# Reading a minibinder's interface with ribosomal protein uS15

A glycine, with no side chain to offer, sat among the leucines and arginines of this largely helical site. It belonged to the target, small ribosomal subunit protein uS15, whose partner here was a 70-residue minibinder. All structures and outcomes were computed, and none was confirmed by experiment.

Target sequence: MALTAEQKKEILGQYGLHDTDTGSPEAQVALLTKRIQDLTEHLKVHKHDHHSRRGLLLLVGRRRRLLKYVAQVDVARYRSLIERLGLRR

Starting binder: PSEAEQLRELLEDMYEEIKKKLGPLLPEEEFKKLVIDFLREQMEEFAKEAKDVEAVKKVFEEVIEKVRNA

Modelled complex:
């Protein structure tokens, strides 16, 4: 069944935009934040997973790039996104 | 702000977040090597699209040196 895809969309709507949110910076930052959190928890147990270490660095860099883009385009969107996701400087 | 100044802020902010998440989990020298190796790889990628290749590489080298001396 394709219900997993709709459940994924509902989760993304919860963190950013409610419908058609598959490519917005907000949606991408929300997904990256979840992946970063999951990878960070994984590395607390599997500290020597070199592939995952490098993966975490890539994800953090990618998310910061997107956040910088949002801040340049629309500061209000940036502030709202930071607050909703619990991200701080 | 210039391309180089924006990059410096990005790299320093990224480093601070990575240090908080991985710094406590790895031996200090292992952590530094991981970050330095990553920054060298990223320097090559950013240089391909940079307007001022030397300025971009200089920022990466300065951040790498800060990590080495941290």
């Amino acid at each position: 069944m394709a219900l997993t895809a709709e459940q994924k969309k509902e989760i993304l709507g919860q963190y950013g935009l409610h419908d058609t949110d598959t490519g917005s910076p907000e949606a991408q930052v929300a997904l990256l934040t979840k992946r970063i959190q999951d990878l960070t928890e994984h590395l607390k147990v599997h500290k020597h997973d070199h592939h995952s270490r490098r993966g975490l660095l890539l994800l953090v860099g990618r998310r910061r790039r997107l956040l910088k883009y949002v801040a340049q385009v629309d500061v209000a969107r940036y502030r709202s996104l930071i607050e909703r996701l619990g991200l701080r400087r | 702000p210039s391309e180089a100044e924006q990059l410096r802020e990005l790299l320093e902010d990224m480093y601070e977040e990575i240090k908080k998440k991985l710094g406590p989990l790895l031996p200090e020298e292992e952590f530094k090597k991981l970050v330095i190796d990553f920054l060298r790889e990223q320097m090559e990628e950013f240089a391909k699209e940079a307007k001022d290749v030397e300025a971009v590489k200089k920022v990466f080298e300065e951040v790498i040196e800060k990590v080495r001396n941290a």

That glycine was the target's Gly61. The binder's first helix ran past it, reaching from target Lys68 to Leu43, while the second lay against target Arg53, Arg54, Leu57 and Leu58. Each step edited the running best, initially the starting binder.

## Step 1. Positions 8 and 55

The binder received alanine in place of Arg8, in the first helix, and isoleucine in place of Ala55, in the third. Neither original residue had steady contact with the target. For this variant, the predicted association was on par with the running best, so the edits were dropped. The new residues also stayed clear of the target, and the loss of a salt bridge from binder Asp13 to target Arg89 had no evident cost.

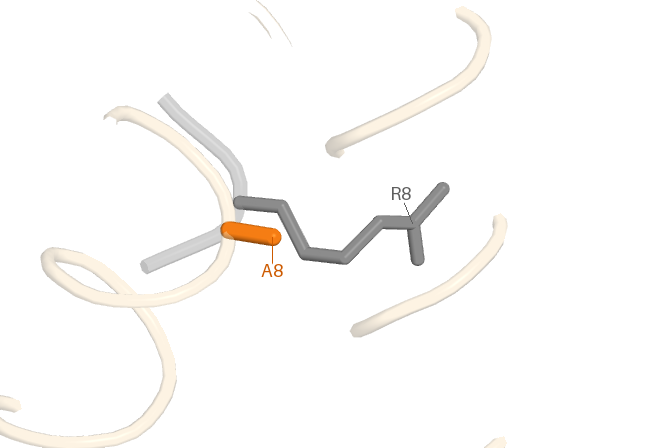
Alanine in place of Arg8, with the old side chain gray and the new one orange; target residues, blue in close-ups, were too distant to draw. In every panel, a dashed line is a polar contact in that particular model; only those that persist from model to model count as bonds in the text.

## Step 2. Positions 6 and 17

The first helix took phenylalanine in place of Gln6 and alanine in place of Glu17. Gln6 had met target Lys68 through packing and a backbone hydrogen bond; Glu17 had touched target Val60 and formed salt bridges with Arg63 and Arg64. The predicted interaction suffered badly, and both edits were discarded. The variant could not be placed reliably on the target. Removing a carboxylate beside arginines was a plausible cause, though the bulky ring may have contributed.

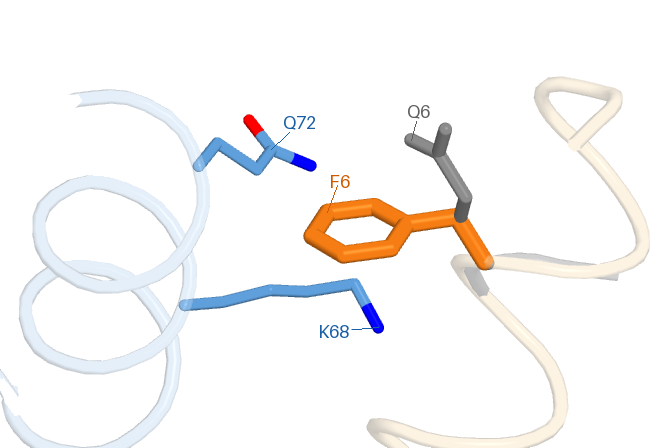
Phenylalanine in place of Gln6, overlaid on the earlier pose, with target Lys68 and Gln72.

## Step 3. Positions 6 and 38

Glutamate in place of Gln6, beside target Lys68, came with leucine in place of Phe38, which had reached from the second helix to target Leu57 and Leu58. The complex was predicted to be far looser than with the running best, which stood. No dependable binding arrangement emerged. Leucine may have covered the greasy patch less fully than the ring, but neither edit was tested alone.

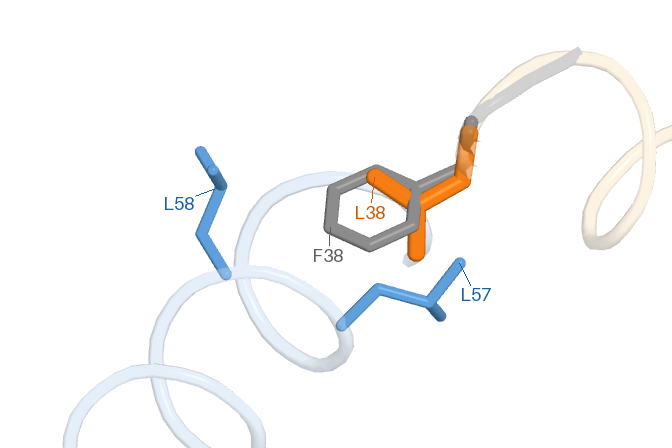
Leucine in place of Phe38, overlaid on the earlier pose, with target Leu57 and Leu58.

## Step 4. Position 20

The only edit was glutamate in place of Lys20, a first-helix residue without lasting target contact. With this change, predicted binding improved, and the variant became the running best. Glu20 made no steady contact either, and binder Asp13 lost its salt bridge to target Arg89, so the contacts did not explain the gain. A more negative binder may simply have suited this positively charged site.

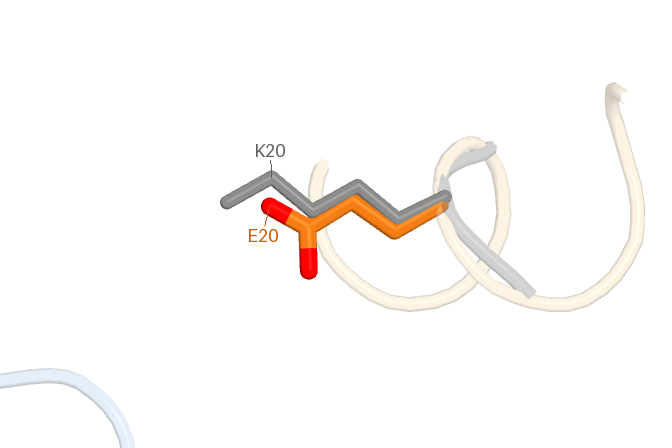
Glutamate in place of Lys20, with no target residue near enough to draw.

## Step 5. Positions 22 and 26

This step put valine in place of Leu22, which had rested on target Leu43 and Leu56, and phenylalanine in place of Leu26, a loop residue against target Arg53. For this binder, the modelled association was strongly disfavored relative to the running best, and the edits were dropped. Its position on the target was uncertain. Valine may have fallen short of the leucines, or the ring may have crowded the loop.

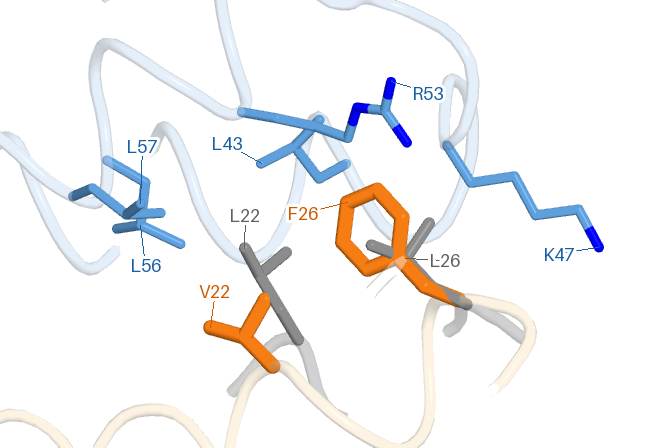
Valine in place of Leu22 and phenylalanine in place of Leu26, overlaid on the earlier pose, with target Leu43, Arg53 and Leu56.

## Step 6. Positions 9 and 22

The first helix took leucine in place of Glu9, which had grazed target Lys68, and methionine in place of Leu22, the neighbor of target Leu43 and Leu56. The computed interaction suffered, and neither edit was kept. Leu9 still only brushed Lys68, which lost its packing with binder Gln6. Met22 kept target Leu56 but traded Leu43 for Arg53, suggesting that the flexible chain fitted this hydrophobic spot less well, though its effect was not isolated.

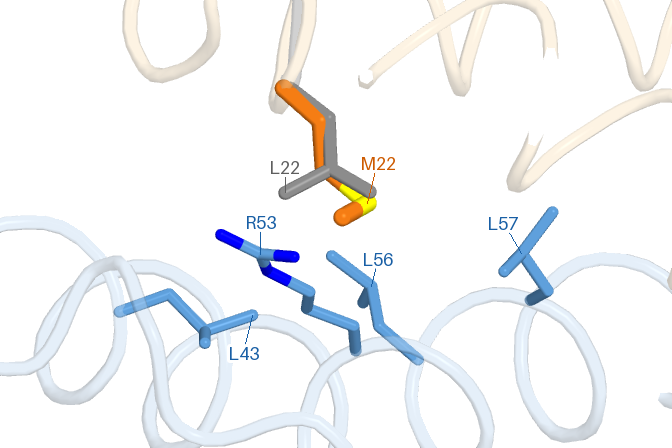
Methionine in place of Leu22, with target Leu43, Arg53, Leu56 and Leu57.

## Step 7. Positions 6 and 25

The edits were lysine in place of Gln6 and glutamate in place of Leu25, at opposite ends of the first helix. Gln6 had touched target Lys68 and hydrogen-bonded to Gln72; Leu25 had lain against target Leu43 and Lys44. The modelled complex was likely much looser than with the running best, which remained. Lys6 scarcely reached Lys68, Glu25 turned to a salt bridge with target Lys47, and binder Lys21 gained contact with target Leu56. These gains apparently could not repay the lost packing and hydrogen bond.

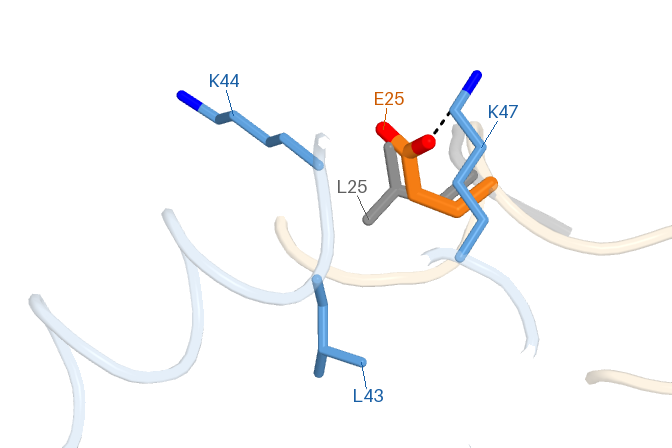
Glutamate in place of Leu25, with target Leu43, Lys44 and Lys47.

## Step 8. Position 17

The binder received glutamine in place of Glu17, which in the running best touched target Val60 and paired with Arg63. With this edit, predicted binding was severely compromised, and the variant was set aside. No trustworthy pose was found. Because glutamine is nearly glutamate's shape without its charge, the result pointed to a need for negative charge here.

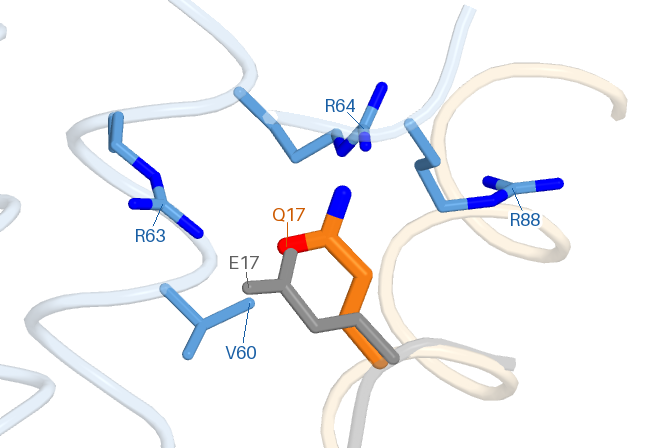
Glutamine in place of Glu17, overlaid on the earlier pose, with target Val60, Arg63, Arg64 and Arg88.

## Step 9. Positions 4, 14 and 17

The first helix took aspartate in place of Ala4, isoleucine in place of Met14 and aspartate in place of Glu17. Ala4 had no steady partner, Met14 had covered target Gly61, and Glu17 had engaged target Val60 and Arg63. For this binder, the predicted association was favored over the running best, and all three edits were carried forward.

Ile14 touched target Arg64 as well as Gly61. Asp17 stayed against Val60 and now formed salt bridges with target Arg64 and Arg88. Asp4 remained off the interface, and binder Gln6 lost its packing against target Lys68. Broader packing and a repositioned carboxylate may both have helped, but no single edit could be credited.

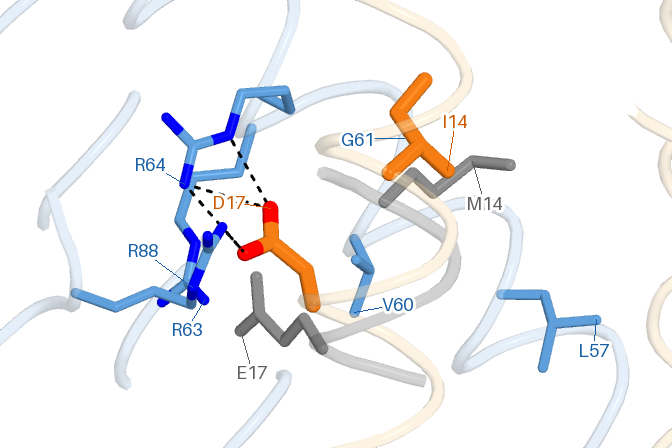
Aspartate in place of Glu17 and isoleucine in place of Met14, with target Val60, Gly61, Arg63, Arg64 and Arg88.

## Step 10. Position 38

Next came histidine in place of Phe38, the binder's ring over target Leu57 and Leu58. The predicted interaction suffered heavily, so phenylalanine stayed. The variant had no reliable placement. Histidine is also aromatic, but it is smaller and more polar, which probably made it a poor partner for leucines.

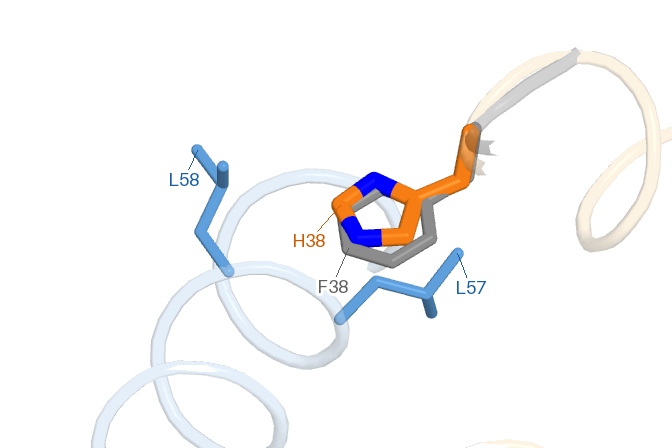
Histidine in place of Phe38, overlaid on the earlier pose, with target Leu57 and Leu58.

## Step 11. Positions 34, 38 and 41

The second helix received methionine in place of Leu34, arginine in place of Phe38 and glutamine in place of Glu41. Leu34 had touched target Arg53 and Leu57, Phe38 had covered Leu57 and Leu58, and Glu41 had paired with target Arg54. The complex was expected to be far looser than with the running best, and the edits were discarded. Its geometry was uncertain. Adding positive charge over a greasy patch while removing a nearby acid was a plausible explanation.

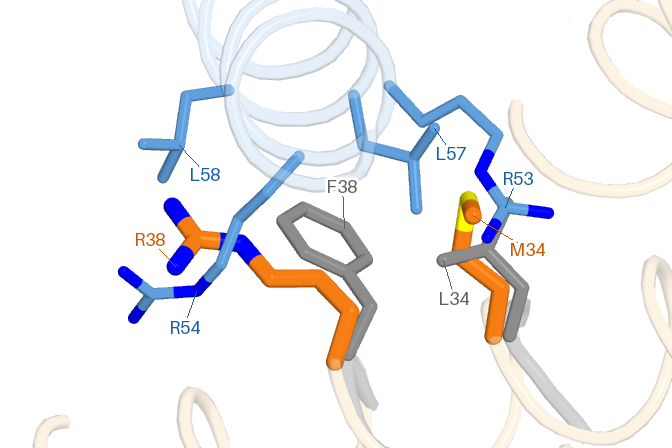
Arginine in place of Phe38 and methionine in place of Leu34, overlaid on the earlier pose, with target Arg53, Arg54, Leu57 and Leu58.

## Step 12. Position 17

This step put glutamine in place of Asp17, which had touched target Val60 and bridged to Arg64 and Arg88. With that edit, computed binding was greatly compromised, and aspartate was retained. No credible pose emerged. As in step 8, a neutral amide apparently could not substitute for a carboxylate among the arginines.

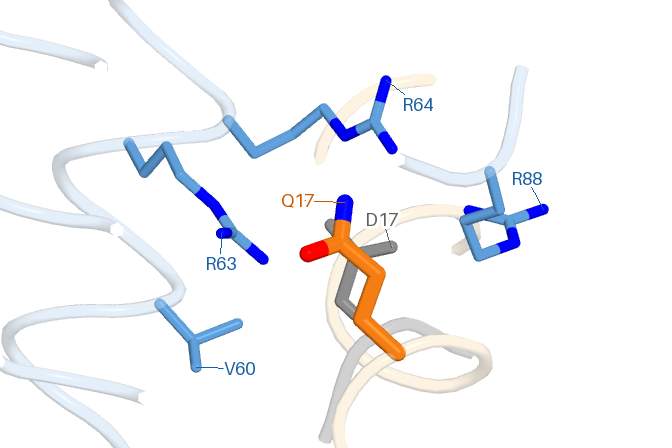
Glutamine in place of Asp17, overlaid on the earlier pose, with target Val60, Arg63, Arg64 and Arg88.

## Step 13. Positions 21 and 53

The binder took valine in place of Lys21, which had skimmed target Ile36, Thr40 and Leu56 from the first helix, and proline in place of Val53, a third-helix residue off the interface. The predicted interaction benefited, and both edits joined the running best. Val21 settled against those same target residues, while Pro53 made no steady contact. A compact nonpolar side chain likely suited this patch better than lysine, although proline could have contributed indirectly.

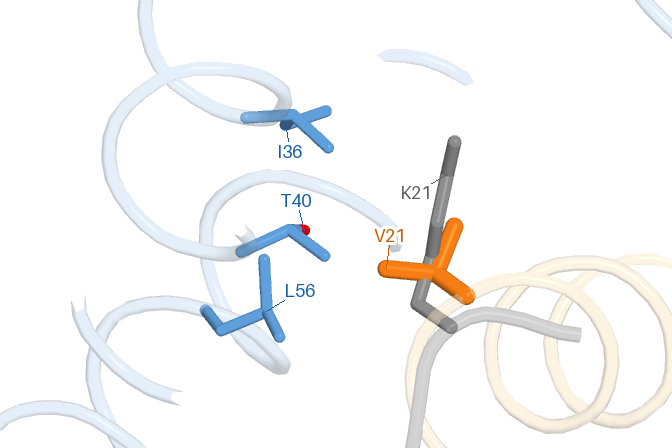
Valine in place of Lys21, with target Ile36, Thr40 and Leu56.

## Step 14. Positions 14 and 30

Aspartate in place of Ile14, which had lain against target Gly61 and Arg64, accompanied glutamine in place of Glu30, a second-helix salt-bridge partner of target Arg53. The complex was predicted to be much looser than with the running best, and neither edit survived. The binder could not be positioned with confidence. Burying a charge against the glycine, losing the salt bridge, or both could have been responsible.

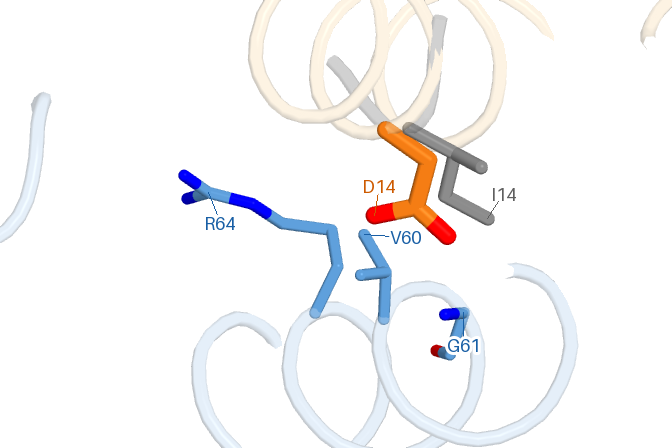
Aspartate in place of Ile14, overlaid on the earlier pose, with target Val60, Gly61 and Arg64.

## Step 15. Position 17

The edit was tyrosine in place of Asp17, which had contacted target Val60 and Arg88 and formed salt bridges with Arg64 and Arg88. With this change, modelled binding was sharply compromised, and the edit was dropped. The prediction gave no dependable pose. Tyrosine added bulk, but given the glutamine results, the lost charge alone may have been enough.

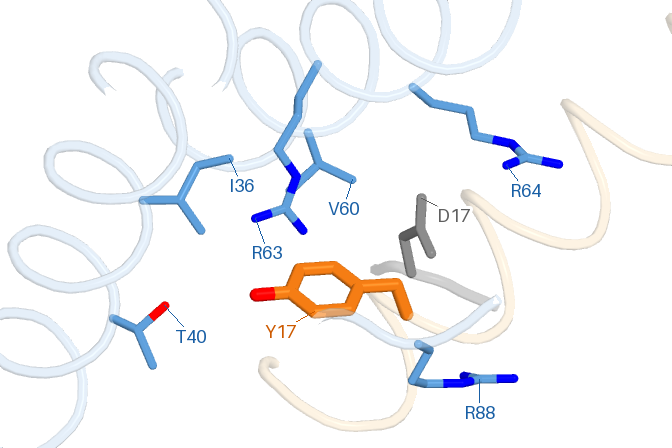
Tyrosine in place of Asp17, with target Val60, Arg63, Arg64 and Arg88.

## Step 16. Position 14

The binder received valine in place of Ile14, its contact with target Gly61 and Arg64. The modelled complex was likely about as tight as with the running best, so isoleucine stayed. Val14 touched the same residues, suggesting that isoleucine's extra carbon added little.

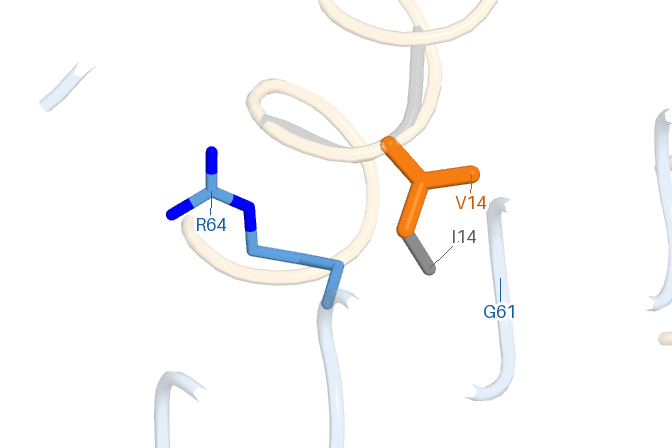
Valine in place of Ile14, with target Gly61 and Arg64.

## Step 17. Positions 14, 17 and 26

This step combined glutamate in place of Ile14, methionine in place of Asp17 and glutamine in place of Leu26. On the target, Ile14 had touched Gly61 and Arg64, Asp17 had engaged Val60, Arg64 and Arg88, and Leu26 had leaned on Arg53. For this binder, the predicted association was strongly disfavored relative to the running best, which stood.

The binder shifted, rearranging its first-helix contacts. Glu14 left the glycine, touched target Val60 and formed salt bridges with Arg63 and Arg64. Met17 only grazed target Ile36 and Val60, and Gln26 hydrogen-bonded to target Arg53. The new polar contacts apparently could not replace the original arrangement of packing and charge.

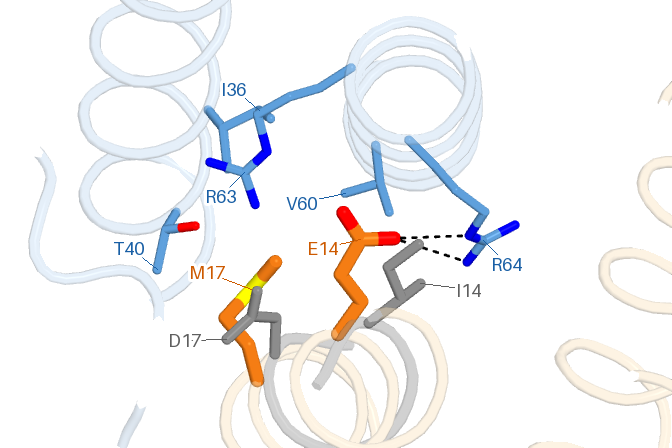
Glutamate in place of Ile14 and methionine in place of Asp17, with the old binder overlaid on the new pose beside target Ile36, Val60, Arg63 and Arg64.

## What the target wants from a binder

The best design overall came from step 13: PSEDEQLRELLEDIYEDIKEVLGPLLPEEEFKKLVIDFLREQMEEFAKEAKDPEAVKKVFEEVIEKVRNA

It carried Asp4, Ile14, Asp17, Glu20, Val21 and Pro53. Its predicted binding was far better than the starting binder's, and its interface was modelled with confidence.

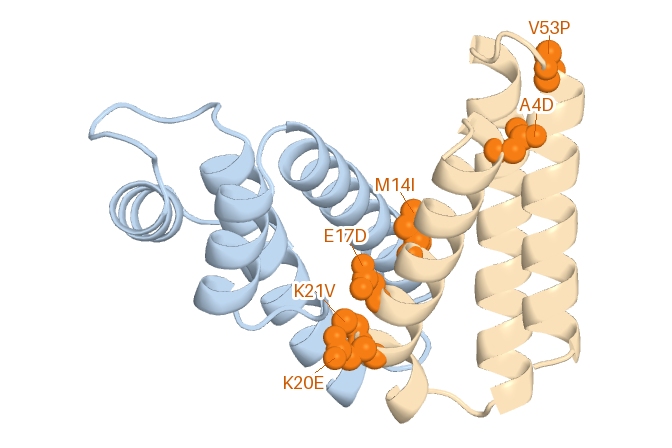
The final complex, with the target pale blue, the binder pale orange and side chains that differ from the start as orange spheres.

The predictions favored a nonpolar face bordered by acids. The clearest requirements, each supported by single edits, were an acid at binder position 17 among the target's arginines and phenylalanine rather than a polar ring at 38, over target Leu57 and Leu58. Isoleucine or valine served at position 14, against target Gly61.

Combined edits suggested, less firmly, valine at binder position 21 and leucines at 22, 25 and 26. Binder Leu10 and Leu34 completed the packing, while Asp13 paired with target Lys68 and Arg88, Glu30 with target Arg53, and Glu41 with target Arg54. Glutamate was favored over lysine at binder position 20 even without direct contact.

The predictions disfavored every variant that neutralized position 17, replaced Phe38 or Leu22, or put an acid at 14 or 25. Even against so positive a target, designs that gained salt bridges by giving up nonpolar residues at the interface fared worse.